Engineer: The target is a PIN domain-containing protein from Cyanophyceae: MTIPLRCVVDTSVCIKYFISDPLTSKVNQLFDHLANPQTEMFVPDLFYIECANALWKYVRARMYTGAEVQADLATLKAFPLRVVSTADLMADAVAIALNYGISAYDGSM

The starting nanobody, numbered sequentially like the target, is: QLQLVESGGGLVQAGGSMRLSCAASRNIDHMMVGWHRQAPGKQRELVAKIIDEKTTYADSVKGRFTISRDNTKNTVYLQMNSLKVEDTAVYYCAALNRDEDEAYWGQGTQVTVSS

In silico complex, binder last:
């Protein structure tokens, strides 16, 4: 048994999951880890609305439909993602930056 | 700047076929590309789009229209089969970078389907 994945995911990952990108295969591999119930994948408190707004930009540009946005958000909500406060994340980020610099919560990637 | 030029429109009998071309002035391989149409007095509607290899169609044209592209020619095509009078419209090519707010549009090409 390997160490469970523990990481933070933001809106840019969401976009690459639904709109094909050179990094989409890595994003798919990342989300495949959710099949393991020990995986902890965290998102910021505004994550879902930020994803919705990013996808809605394509509707305004007439390249996506509202129905497609609704379907993509339903897919995203079906993932067992854990919402965390951005205030809590900022405190942890400062501690990380003081020690070494950036990086998300990624234990096994 | 990106320029898009549609061609291939014209008059065709109902039941016939026609292929539209959208030639881009530069590489559009990673852009969202779509065909829209606007019939007289109607809103412009998206009828087909292609993002990399994924294609999506409006219900009204599924099974009759096929979008494809040739990346070596920076060109996207719309093959229209089994044309109906209600397919009569100006057809527009549009392309969007995923990090931009507005799509680039061609000037359109008229398709007229006669009974």

Analyst: All structures and binding outcomes here are computer predictions, not measurements.

Engineer: Is the effect of G34N/R98S/E100R/A103L on the nanobody's affinity positive, negative, or null?

Analyst: Negative, by prediction. Arg98 in CDR3 lies against target Ile19 and Tyr58 and forms a salt bridge with Asp21. Serine probably cannot replace that, but the variant has no reliable pose, and four mutations share the result.

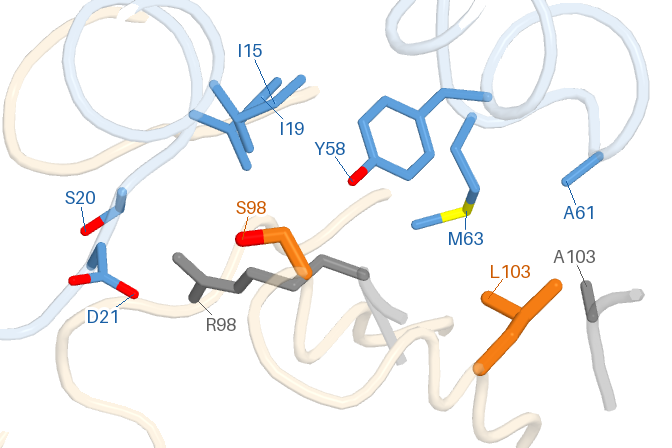
R98S/A103L near target Asp21, Tyr58 and Ala61, with old side chains gray, new ones orange and target residues blue. Dashes in these pictures mark polar contacts in a single prediction; some don't hold up in repeat predictions, and the text doesn't count them.

Engineer: Can I order D52Y/L96E/R98I/D101N without worrying about losing binding?

Analyst: No, predicted binding drops sharply, with no dependable complex. Ile98 cannot keep the salt bridge, and L96E may bury a charge where leucine meets target Tyr58, Ala61 and Met63.

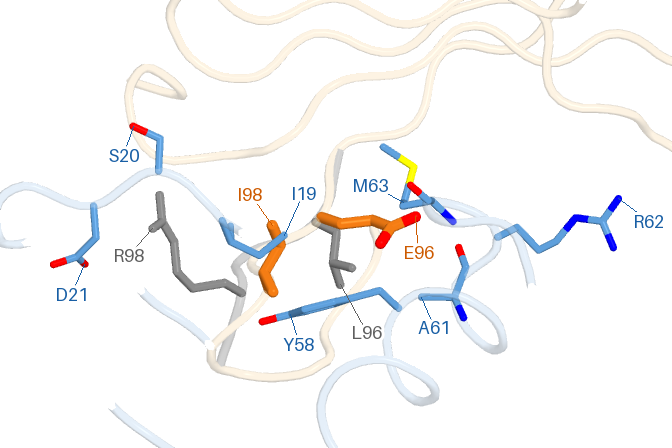
R98I/L96E laid onto the earlier pose, near target Asp21, Tyr58 and Met63.

Engineer: Is V33I/K49D/A94G/A103I likely to strengthen binding?

Analyst: No, it is expected to weaken it greatly. Lys49 in CDR2 hydrogen-bonds to the target's Met63 backbone and pairs with its Glu68. Aspartate could repel that glutamate, though the variant's placement is uncertain.

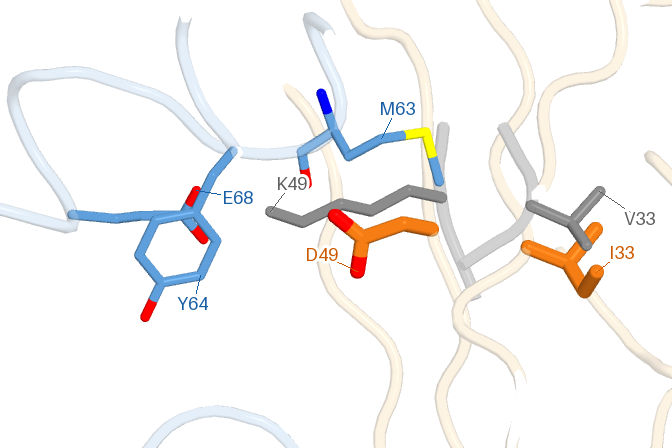
K49D/V33I near target Met63, Tyr64 and Glu68.

Engineer: How does K49A/R98P affect the thermodynamic favourability of binding?

Analyst: Computed favourability falls steeply, and no clear pose emerges. Both salt-bridging side chains go, and proline may distort the binder backbone that hydrogen-bonds to target Lys57 and Tyr58.

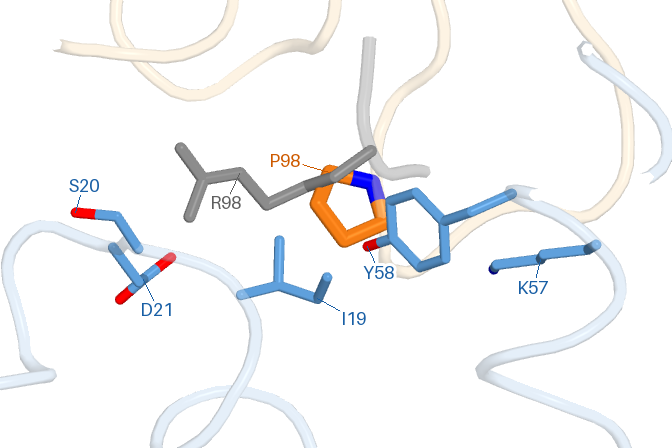
R98P near target Asp21, Lys57 and Tyr58.

Engineer: Hypothetically, would M32L/R98S make binding worse or better?

Analyst: Worse, as modelled. Met32 in CDR1 nestles among target Ile19, Tyr58 and Met63. Branched leucine might fit less well, but losing Arg98 could suffice, and there is no trustworthy structure to consult.

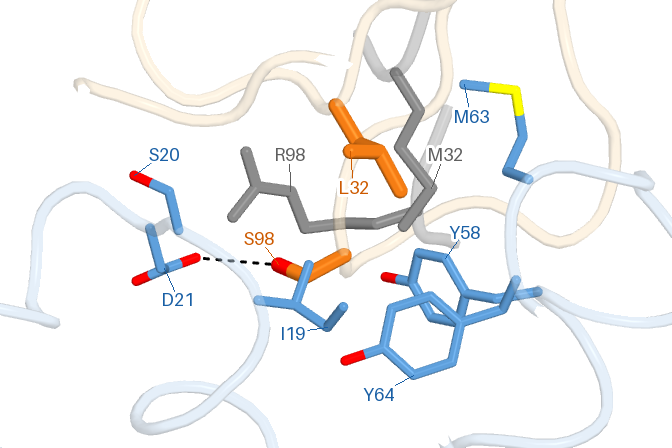
R98S/M32L near target Ile19, Asp21, Tyr58 and Met63.

Engineer: Does I51Y/A94F improve complementarity?

Analyst: No, predicted binding worsens greatly. Binder Ile51 rests on target Ile19, while binder Ala94 grazes target Met63. Two aromatic rings may crowd these sites, though their placement is unresolved.

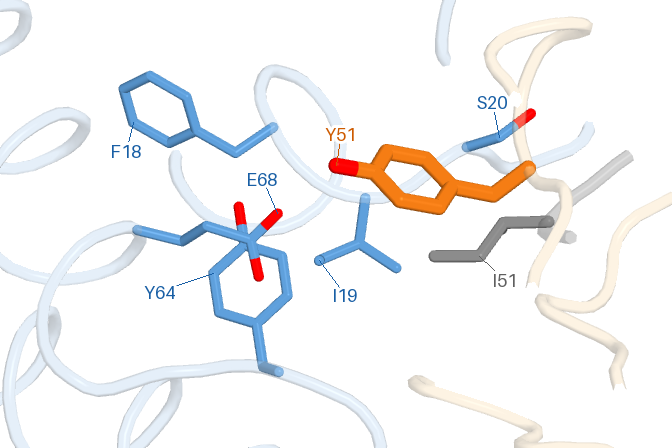
I51Y near target Ile19, Ser20 and Tyr64.

Engineer: Is the effect of I51S/D52G positive, negative, or null?

Analyst: Positive for predicted affinity, so this becomes the current lead. The smaller residues give up packing on target Ile19 and Ser20 and a hydrogen bond to the latter. However, binder Lys54 gains a salt bridge to target Asp72, and binder Thr56 a hydrogen bond to target Glu68. Less bulk may let CDR2 settle differently.

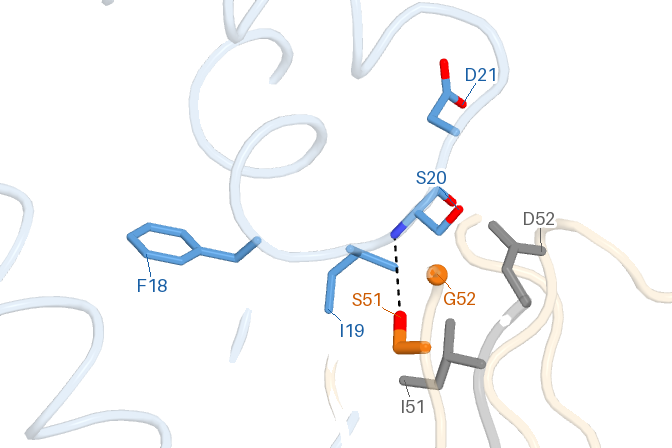
I51S/D52G near target Ile19 and Ser20.

Engineer: Can I order G52L/R98Y on that lead without losing binding?

Analyst: Yes, binding is predicted to improve, and both mutations carry forward. Leu52 covers target Ser20, Asp21 and Pro22. Tyr98 sacrifices the salt bridge but packs against target Ser12, Ile15 and Tyr58, keeping its backbone hydrogen bonds. A ring seems to suit this partly hydrophobic surface, though neither mutation is isolated.

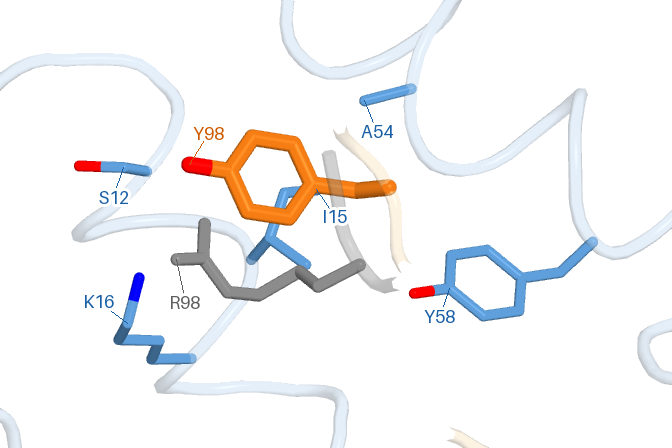
R98Y near target Ser12, Ile15 and Tyr58, with the old binder laid onto the new pose.

Engineer: Is M32G/D99P likely to strengthen binding?

Analyst: No, the prediction is much weaker binding, without a credible pose. Glycine removes the side chain touching target Ile19, Tyr58 and Met63, while proline may restrict CDR3.

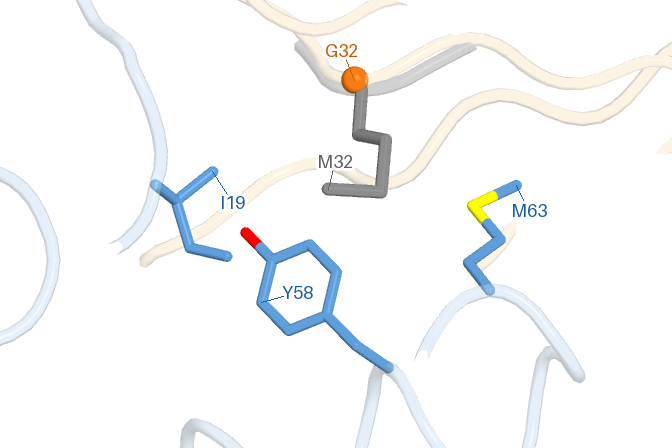
M32G laid onto the earlier pose, near target Ile19, Tyr58 and Met63.

Engineer: How does S51I/Y98E affect the favourability of binding?

Analyst: It goes down in the prediction. Ser51 now hydrogen-bonds to the target's Ser20 backbone, whereas isoleucine offers only packing. Glu98 loses the ring's contacts and brings a like charge near target Asp21.

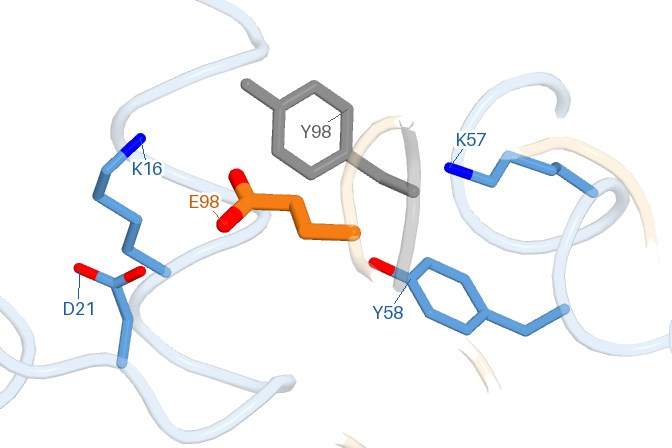
Y98E near target Asp21 and Lys57, with the old binder laid onto the new pose.

Engineer: Would G34M/S51Y/L52I/A103W make binding worse or better?

Analyst: Far worse, as computed. Three small residues become bulky, including the serine bonded to target Ser20. Crowding is plausible, but no reliable structure confirms it.

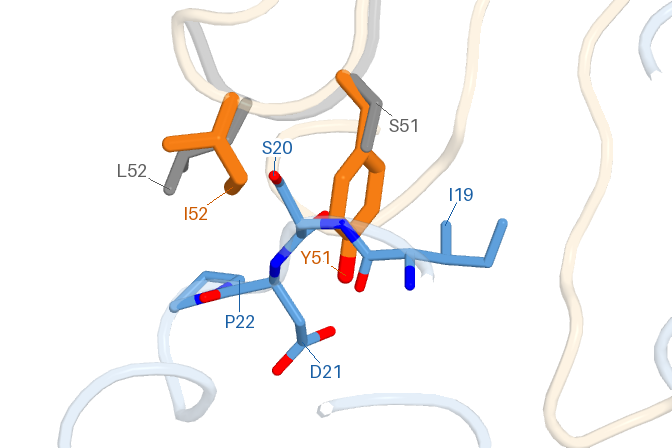
S51Y/L52I laid onto the earlier pose, near target Ser20, Asp21 and Pro22.

Engineer: Does A94V/Y98F/D99E/D101Y improve complementarity?

Analyst: No, modelled binding worsens sharply, and the pose shifts. Phe98 touches target Ile19 instead of Ser12 and Ile15, while Glu99 approaches the like-charged target Asp21. Binder Met32 also loses target Ile19 and Tyr58. New packing by Val94 and Tyr101 apparently cannot compensate.

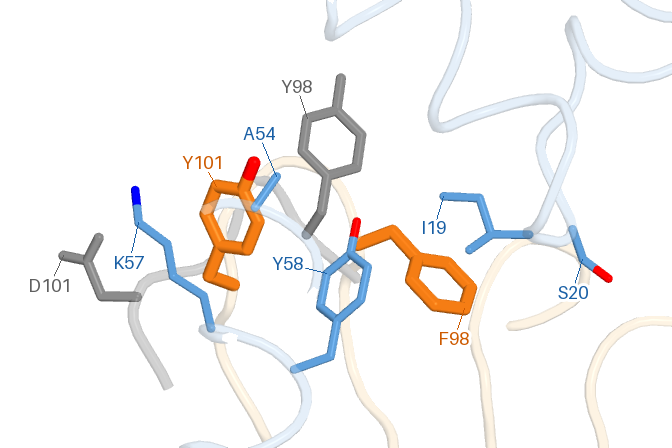
Y98F/D101Y near target Ile19, Lys57 and Tyr58, with the old binder laid onto the new pose.

Engineer: Is the effect of V33I/S51I/L52D/Y98E positive, negative, or null?

Analyst: Strongly negative for predicted affinity. The drop exceeds that of S51I/Y98E, implicating the added pair. Ile33 still only brushes target Met63, so the likelier cause is Asp52, which replaces leucine's packing with an acid beside target Asp21.

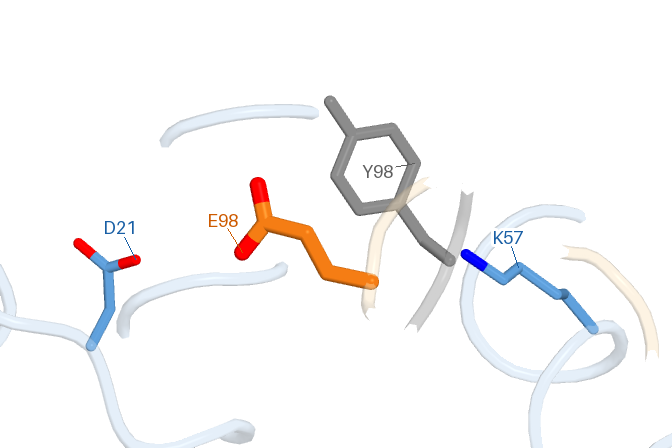
Y98E near target Asp21 and Lys57, with the old binder laid onto the new pose.

Engineer: Can I order H30K/M32Y without losing binding?

Analyst: No, a large loss is expected, with no settled pose. His30 only skims target Asp21 and Pro22, so I suspect rigid tyrosine fits poorly where flexible Met32 sits, though lysine may contribute.

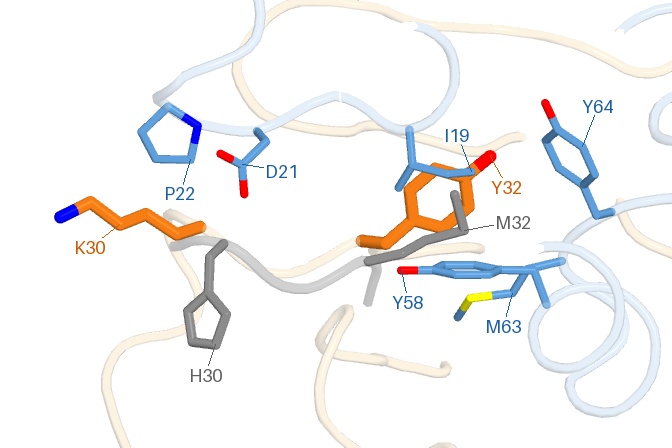
M32Y/H30K near target Ile19, Asp21, Tyr58 and Met63.

Engineer: Is Y98E/D101E likely to strengthen binding?

Analyst: No, predicted binding is far weaker. Glu98 forms a salt bridge with target Lys16, and Glu101 another with target Arg60. Charges are costly to pull out of water, and these pairs apparently cannot repay the lost tyrosine packing.

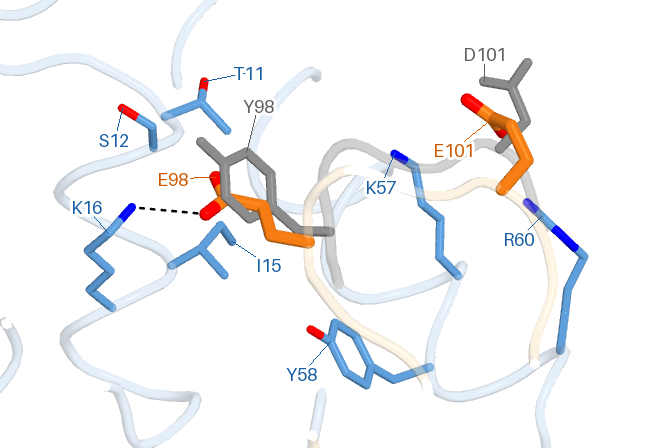
Y98E/D101E near target Lys16, Tyr58 and Arg60.

Engineer: How does D29A/L52G/D99S/E100D affect the favourability of binding?

Analyst: Computed favourability goes up, making this the current lead. Gly52 trades leucine's packing for a backbone-to-backbone hydrogen bond with target Ser20, which binder Ser51 also engages more fully. Glycine may allow a closer approach. The other mutations leave their contacts unchanged, but removing two acids could also matter.

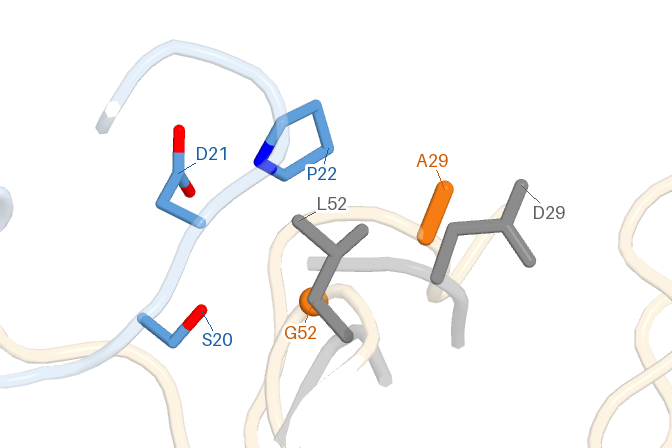
L52G/D29A near target Ser20, Asp21 and Pro22.

Engineer: Would S51Y/A94L/L96F/N97Y make binding worse or better?

Analyst: Worse, by prediction. The larger residues add contacts, including Phe96 with target Ala61 and Tyr97 with target Asp21. Yet binder positions 51 and 52 lose their hydrogen bonds to target Ser20, and binder Asp100 its bond to target Lys57. Those may outweigh this round's gains.

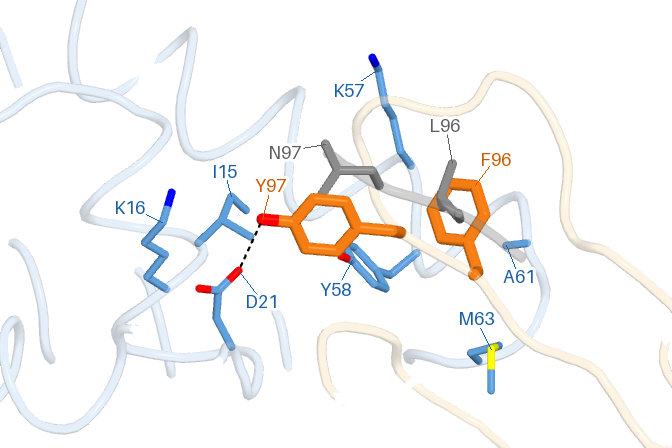
L96F/N97Y near target Asp21, Tyr58 and Ala61.

Engineer: Does S51N/L96G improve complementarity?

Analyst: No, computed binding is much worse. Asn51 hydrogen-bonds to the target backbone at Phe18 and Ser20, but binder Gly52 loses its bond. Gly96 also forfeits leucine's packing on target Lys57 and Tyr58, probably leaving a gap.

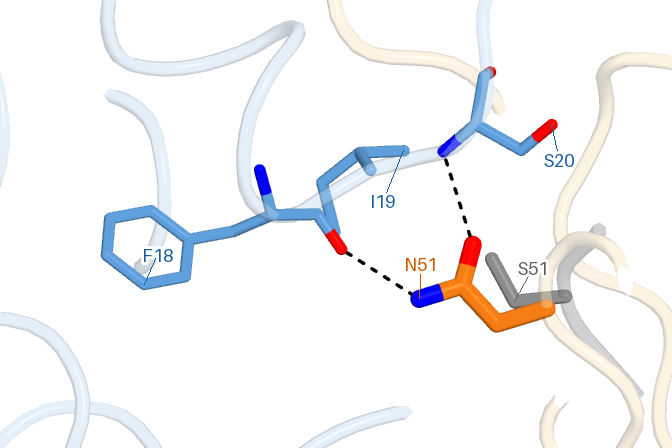
S51N near target Phe18, Ile19 and Ser20, with the old binder laid onto the new pose.

Engineer: Is the effect of M32W/S51K/A95W/Y98K positive, negative, or null?

Analyst: Strongly negative, as modelled, with no convincing pose. In the current lead, Tyr98 contacts target Thr11, Ser12, Ile15, Ala54 and Tyr58. Lysine is unlikely to fill that site, and the tryptophans may add crowding.

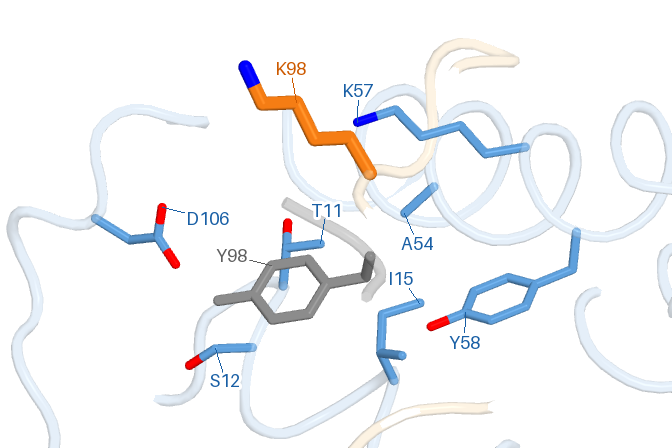
Y98K laid onto the earlier pose, near target Ser12, Ile15, Ala54 and Tyr58.

Engineer: Which design is best overall?

Analyst: The current lead, carrying D29A/I51S/D52G/R98Y/D99S/E100D, is predicted to bind far better than the start, with a confidently modelled interface: QLQLVESGGGLVQAGGSMRLSCAASRNIAHMMVGWHRQAPGKQRELVAKISGEKTTYADSVKGRFTISRDNTKNTVYLQMNSLKVEDTAVYYCAALNYSDDEAYWGQGTQVTVSS

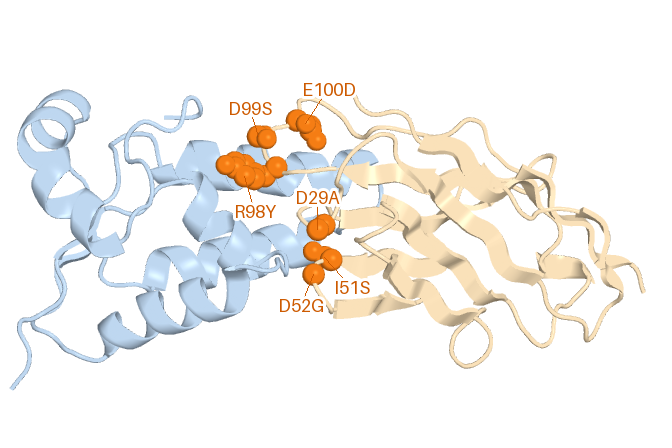
The final complex, with the target pale blue, the binder pale orange and side chains differing from the start as orange spheres.

Engineer: What does this target want from a binder?

Analyst: The predictions favor a hydrophobic centre around target Tyr58. The binder supplies aromatic Tyr98, reaching toward target Ile15; flexible Met32, against target Ile19 and Met63; and aliphatic Leu96, beside target Lys57.

Around that centre, they favor hydrogen bonds involving backbone atoms. Small Ser51 and Gly52 engage target Ser20, Lys49 reaches target Met63, and the backbones of binder Asp100 and Asp101 meet target Lys57 and Arg60. Framework His36, Arg44 and Leu46 hold target Arg62 and Met63.

They disfavor glutamate at binder position 98, bulk at 51, replacing Met32 or Lys49, and shrinking or charging Leu96. Every round combines mutations, so these individual preferences remain inferences.